# Nanobody substitutions against a PIN domain-containing protein

The target was a PIN domain-containing protein: MTLLLDTHAFLWWLDDPQLLSKAARKAIGDGKNTVYVSAAVVWEIAIKRALGKLDAPHDLEAAMTANRFLLLPITVPHVLAVETLPDHHRDPFDRLLIAQARHEGFKFVSRDSHVARYGVPHIVA

The starting nanobody, numbered sequentially rather than by an antibody scheme, was: QLQLVESGGGLVQAGGSLRLSCTASGSYRGIGWFRQGPGKEREFVANIFAWSGRTYYVDSVKGRFTISRDNAKNTLYLQMNSLKSEDTAVYYCAASVKVEADDYEYWGKGTRVTVSS

Folding the sequences together gives this model.
Amino acid sequence: MTLLLDTHAFLWWLDDPQLLSKAARKAIGDGKNTVYVSAAVVWEIAIKRALGKLDAPHDLEAAMTANRFLLLPITVPHVLAVETLPDHHRDPFDRLLIAQARHEGFKFVSRDSHVARYGVPHIVA
Amino acid sequence: QLQLVESGGGLVQAGGSLRLSCTASGSYRGIGWFRQGPGKEREFVANIFAWSGRTYYVDSVKGRFTISRDNAKNTLYLQMNSLKSEDTAVYYCAASVKVEADDYEYWGKGTRVTVSS
């Protein structure tokens, strides 16, 4: 499987994987799976960390490398795919992540109950 | 149940210093200080994140207040220097068990700080 983590799933894995569901822990920890972290996640962390609203490791790239997580860049097709989403969210970070997951055919790892409404393959985090 | 116990409040002259302590009974993700002055709403003062060690301060106390921890004693400190009458308030220790520090669930009873001129 190829996974795309949302911001909380990424941070919970780095902090304490027991904060994740059994299904999410098993999928993220399986060496046969490929795990992506979007540049949108890194951007959300940078904004919220600068505002003192979120705790995260200092060096996010080192944390990704140590966990064999790959960076998913934001592309114009990803951004334009946001236009095709139903209006279930207002958070632009979440909408972009869902659009990326749909466009790439990745399984989205998130605890947000609204994810199921987009018809994207997902694992509840 | 996470318990927070503040101490160190008292009466101090303007320009003076005071150090507040908060002992926590368990683990947290973020811990900090809020204050409520007479007739005012409770406001954020400073916090420290357990994971990163990063600290944040409200602008009015930057350069005068320092937040720190003693992890062996599970104790949070607020060193308050160059105190002003505007710093008069009840100071509360607060903790969050979430990665987001905008929702503090556990609160101490508070310790009173009075700054006289």

Nothing was measured in a lab, so every structure and outcome below is a computed prediction.

## A to I at position 101

With A to I at position 101, the binder ranked above the starting sequence in predicted binding. Both residues made the same backbone-to-backbone hydrogen bond with the target's K53, so the contacts did not explain the gain. A branched side chain may have favored the extended backbone that such pairing needs. This mutant became the parent sequence.

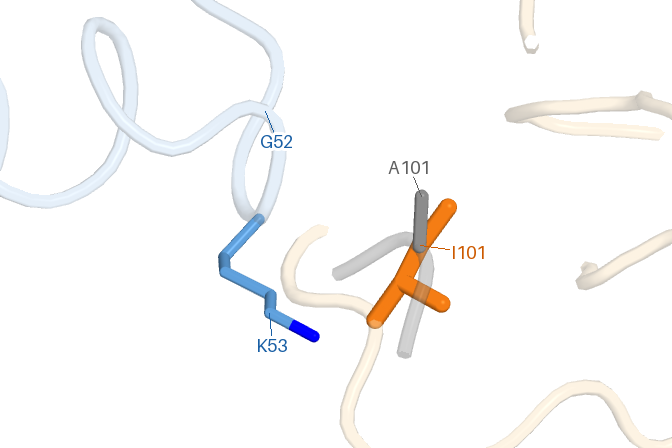
A to I at position 101 beside target G52 and K53, with the old side chain gray, the new one orange and the target's residues blue. These views use one predicted model apiece and draw its polar contacts as dashes; a bond that most other predictions lack is treated as absent in the text.

## Y to W at position 56

Changing Y to W at position 56 brought a predicted loss of binding. Tyrosine had rested against the target's R49 and G52 and hydrogen-bonded to the backbone of R49. Tryptophan, larger and without a hydroxyl, kept only G52. The binder's V99 also lost its backbone bond to target D55 while gaining contact with H8 and W12, which suggested a wider shift.

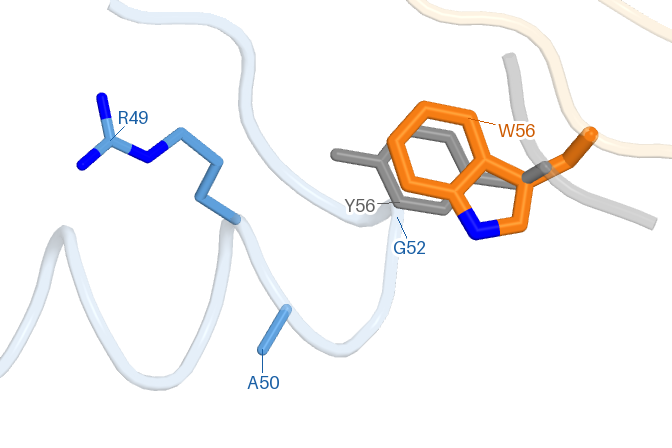
Y to W at position 56, with target R49, A50 and G52.

## F to P at position 49

For F to P at position 49, the computed verdict was worse. The phenyl ring had lain across the target's G52, L54 and D55, whereas proline reached only D55. The binder's E100 also lost its salt bridge to target K48. A few new contacts formed elsewhere, but apparently did not compensate.

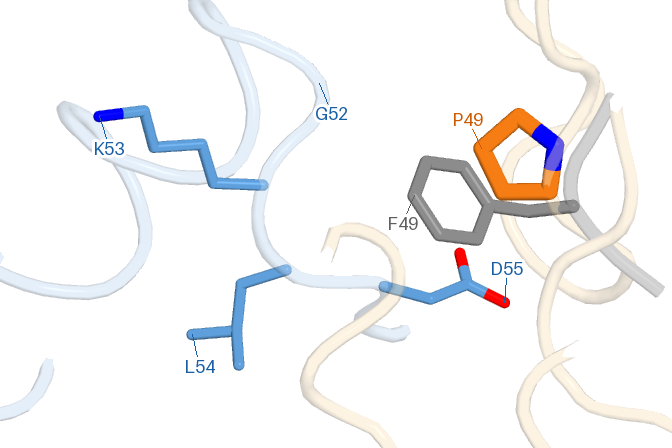
F to P at position 49, with target G52 through D55.

## F to R at position 49

When F was changed to R at position 49, binding was expected to be far poorer. The mutant could not be placed reliably on the target, leaving no new contacts to read. A flexible, charged side chain was probably a poor replacement for a flat ring lying on the target's loop.

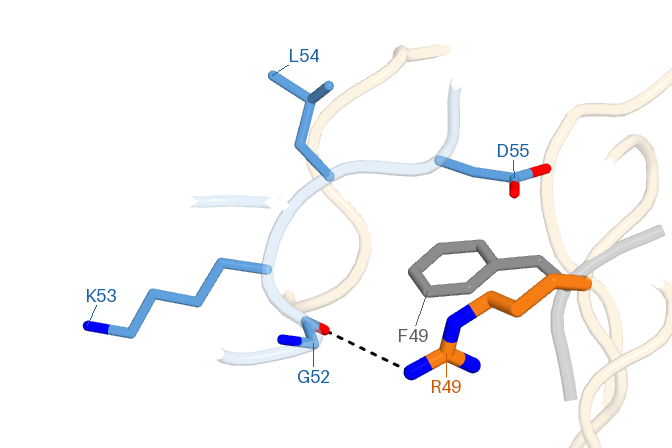
F to R at position 49, with target G52 through D55.

## F to L at position 49

With F to L at position 49, the binder fell below the parent sequence in the predictions. Leucine touched target D55 but let go of G52 and L54, much as proline had. Hydrophobicity alone seemed insufficient without the reach to span the loop.

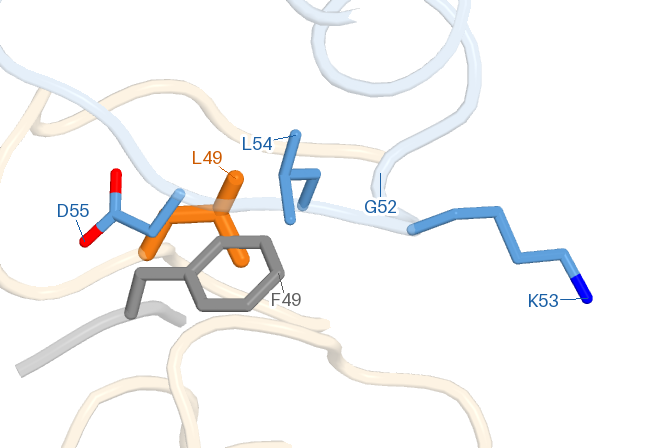
F to L at position 49, with target G52 through D55.

## R to L at position 29

Changing R to L at position 29 produced a large predicted loss of binding. Arginine had formed a salt bridge with D15 on a target helix, a pairing that leucine cannot make. No dependable pose emerged for the mutant, suggesting that the charge pair helped anchor the binder.

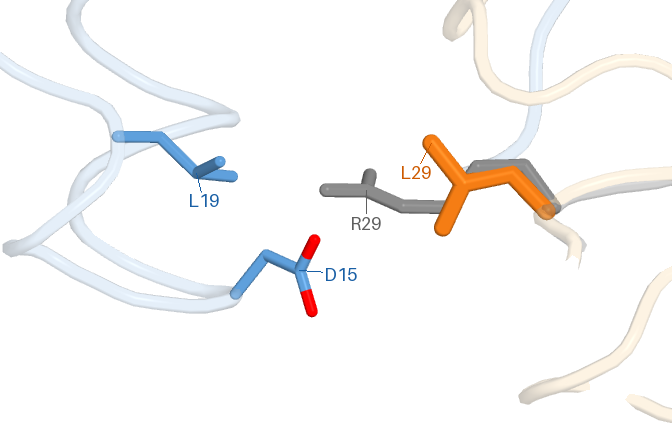
R to L at position 29, overlaid on the parent sequence's pose, with target D15 and L19.

## I to V at position 101

For I to V at position 101, the computed verdict was about the same. Valine preserved the backbone bond to target K53. Like isoleucine, it branches at the beta carbon, which may have mattered more than length. The parent sequence kept isoleucine.

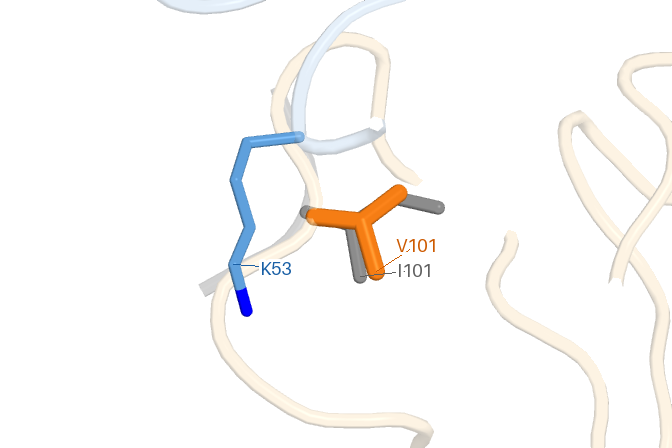
I to V at position 101, with target K53.

## V to L at position 99

When V was changed to L at position 99, binding was expected to be better. Valine had touched the target's L11, while the longer leucine reached H8, L11 and W12 on the same helix. The backbone bond to target D55 disappeared, but the broader nonpolar contact plausibly outweighed it. L99 joined I101 in the parent sequence.

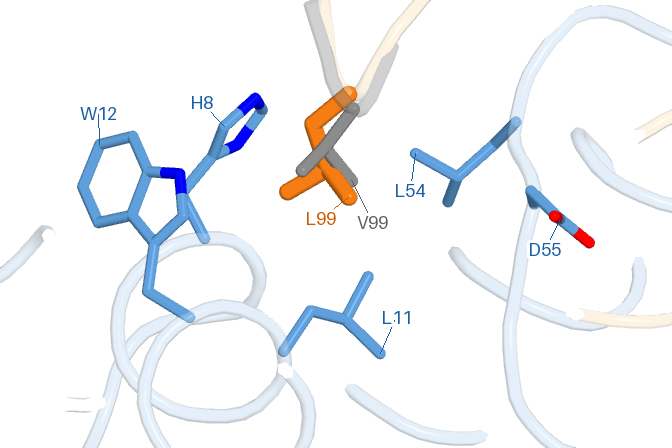
V to L at position 99, with target H8, L11, W12, L54 and D55.

## F to M at position 49

With F to M at position 49, the binder ranked alongside the parent sequence in predicted binding. Methionine lost target L54 but held both G52 and D55. Its long, unbranched chain apparently covered enough of the loop where leucine and proline had fallen short. Phenylalanine stayed.

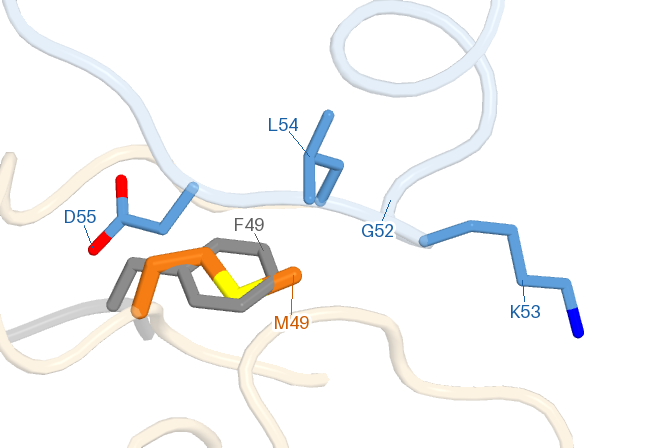
F to M at position 49, with target G52 through D55.

## S to N at position 52

Changing S to N at position 52 caused a steep drop in predicted binding. Serine had hydrogen-bonded to target D55 through both its backbone and its hydroxyl. Asparagine lost those bonds and engaged the backbone of target A56 instead. Although the binder's L99 regained a backbone bond with D55, the small serine's close fit appeared to matter more.

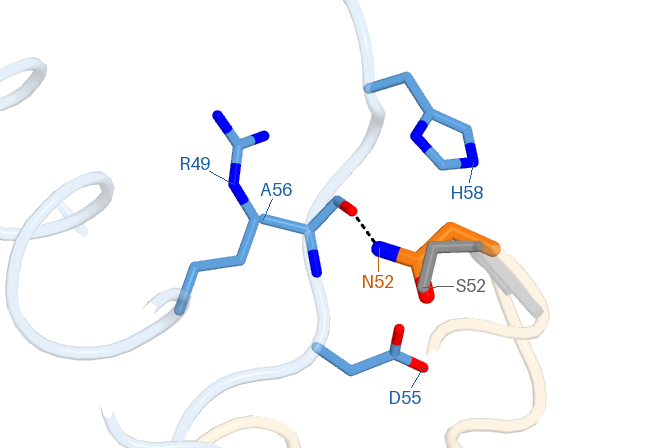
S to N at position 52, with target R49, D55, A56 and H58.

## F to Y at position 49 and S to N at position 52

For F to Y at position 49 together with S to N at position 52, the computed verdict was far worse. Both original residues had contacted target D55, and the mutant had no trustworthy pose. Because N52 alone had already done so badly, this said little about tyrosine.

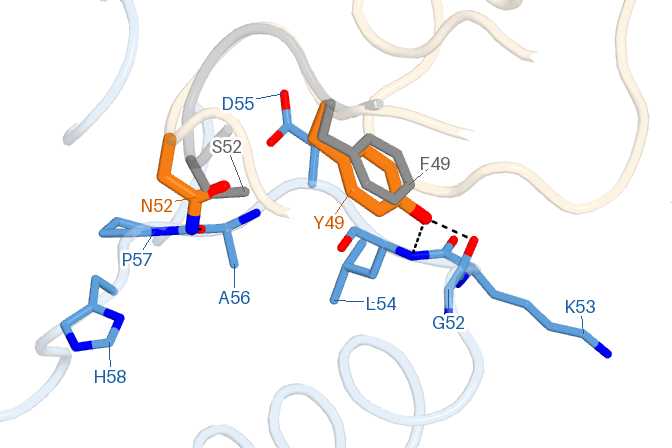
F to Y at position 49 and S to N at position 52, with target G52 through H58.

## I to S at position 101

When I was changed to S at position 101, binding was expected to be poorer. The backbone bond to target K53 survived again, but the binder's L99 left target H8 and W12 and bonded to the D55 backbone. Serine and alanine had now both trailed isoleucine while valine matched it, consistent with beta branching steadying this binder loop.

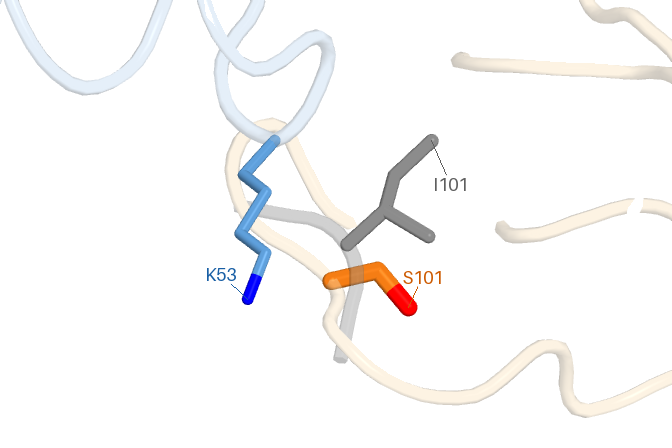
I to S at position 101, with target K53.

## R to E at position 54 and L to G at position 99

With R to E at position 54 and L to G at position 99, the binder ranked below the parent sequence in the predictions. The binder's R54 had sat against the target's R49, positive beside positive, whereas glutamate found no lasting partner. G99 made a backbone bond to target D55 but had no side chain to cover H8, L11 and W12. The binder's F49 and W51 also shed contacts. Lost packing seemed the likelier cause, though neither substitution was tested alone.

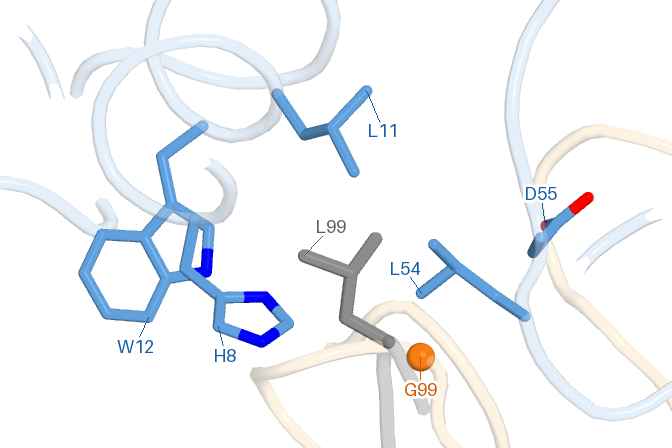
L to G at position 99, with target H8, L11, W12, L54 and D55.

## Y to E at position 56 and E to V at position 100

Changing Y to E at position 56 and E to V at position 100 led to a large predicted loss of binding. Y56 had contacted target G52 and the R49 backbone. E100, despite lying near the target's negative E44, had formed a salt bridge with K48 and touched L54. Removing both the ring and the charge pair may have been too costly, but the pose was uncertain and the two effects could not be separated.

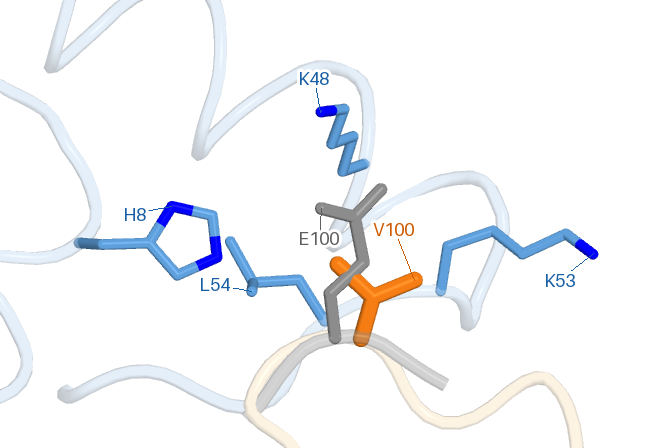
E to V at position 100, with target H8, K48, K53 and L54.

## R to G at position 54 and V to S at position 97

For R to G at position 54 with V to S at position 97, the computed verdict was better. Glycine removed the positive charge beside target R49 and made no persistent contact, while position 97 had none before or after. Elsewhere, the binder's Y56 gained target L51 and E100 gained H8, and L99 traded H8 and W12 for the backbone bond with D55. Relief of repulsion was a plausible explanation, but neither substitution could be credited alone. Both entered the parent sequence.

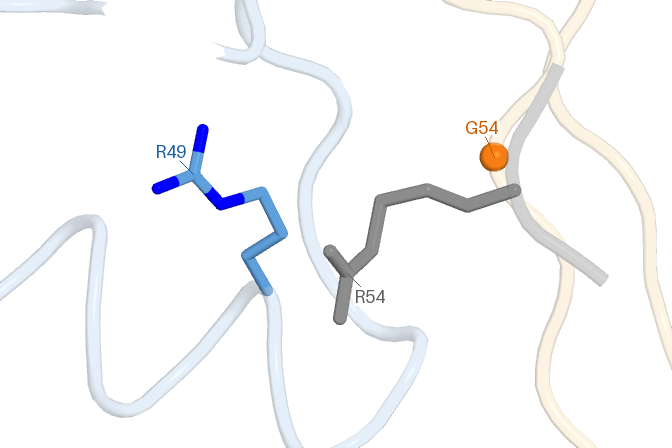
R to G at position 54, with target R49.

## F to N at position 49

When F was changed to N at position 49, binding was expected to be much poorer. In the updated parent sequence, the ring had covered target G52 through D55, but the short, polar asparagine touched only D55. Hydrogen bonds from the binder's N47 to target G52 and from its S52 side chain to D55 also vanished, suggesting that the ring had helped position its neighbors.

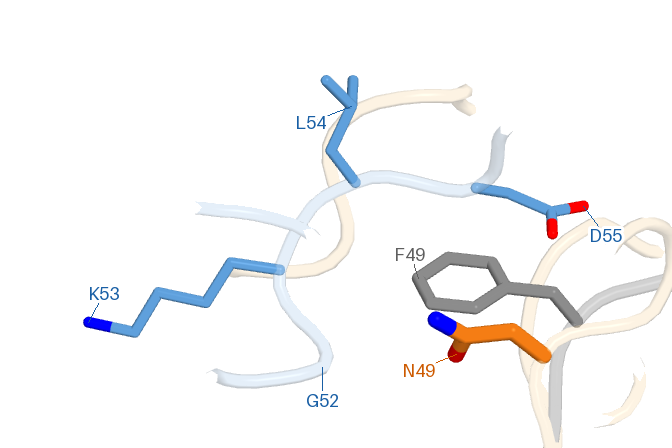
F to N at position 49, with target G52 through D55.

## The overall best design

The best design combined A to I at position 101, V to L at position 99, R to G at position 54 and V to S at position 97, and it ranked far above the start in predicted binding.

Its sequence was: QLQLVESGGGLVQAGGSLRLSCTASGSYRGIGWFRQGPGKEREFVANIFAWSGGTYYVDSVKGRFTISRDNAKNTLYLQMNSLKSEDTAVYYCAASSKLEIDDYEYWGKGTRVTVSS

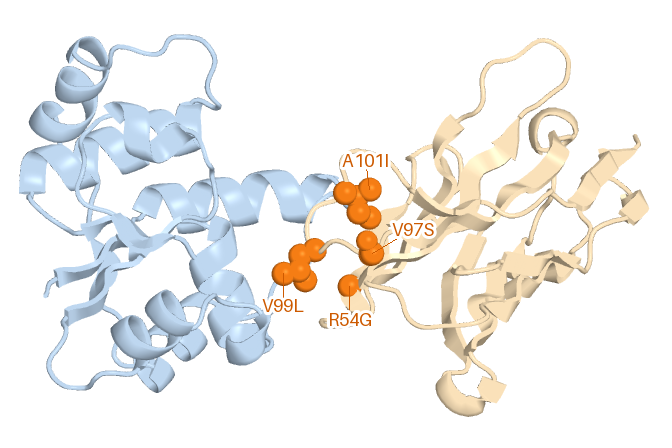
The final complex, with the target pale blue, the binder pale orange and the side chains that differ from the start as orange spheres.

## What this target wants from a binder

The predictions favored a binder that gripped the target's loop from G52 to P57, especially D55, while also reaching the neighboring helices. In the confidently modelled final interface, the binder's W51, which was never varied, bridged that loop and the target's helical L11, L14 and D15.

Along the loop, the predictions preferred a long hydrophobic side chain at binder position 49, either phenylalanine or methionine, with a small hydrogen-bonding serine at 52 and tyrosine at 56. Position 101 paired through its backbone and did best with beta-branched isoleucine or valine. Toward the helices, they favored leucine at 99 against target L11 and arginine at 29 opposite target D15. The binder's E100 supplied another salt bridge, to target K48, although its contribution was never isolated.

The predictions argued against proline, leucine, asparagine or arginine at 49, asparagine at 52, tryptophan at 56, leucine at 29 and small unbranched residues at 101. More tentatively, since the evidence came from paired substitutions, they also disfavored glycine at 99 and a positive charge at 54 facing the target's R49.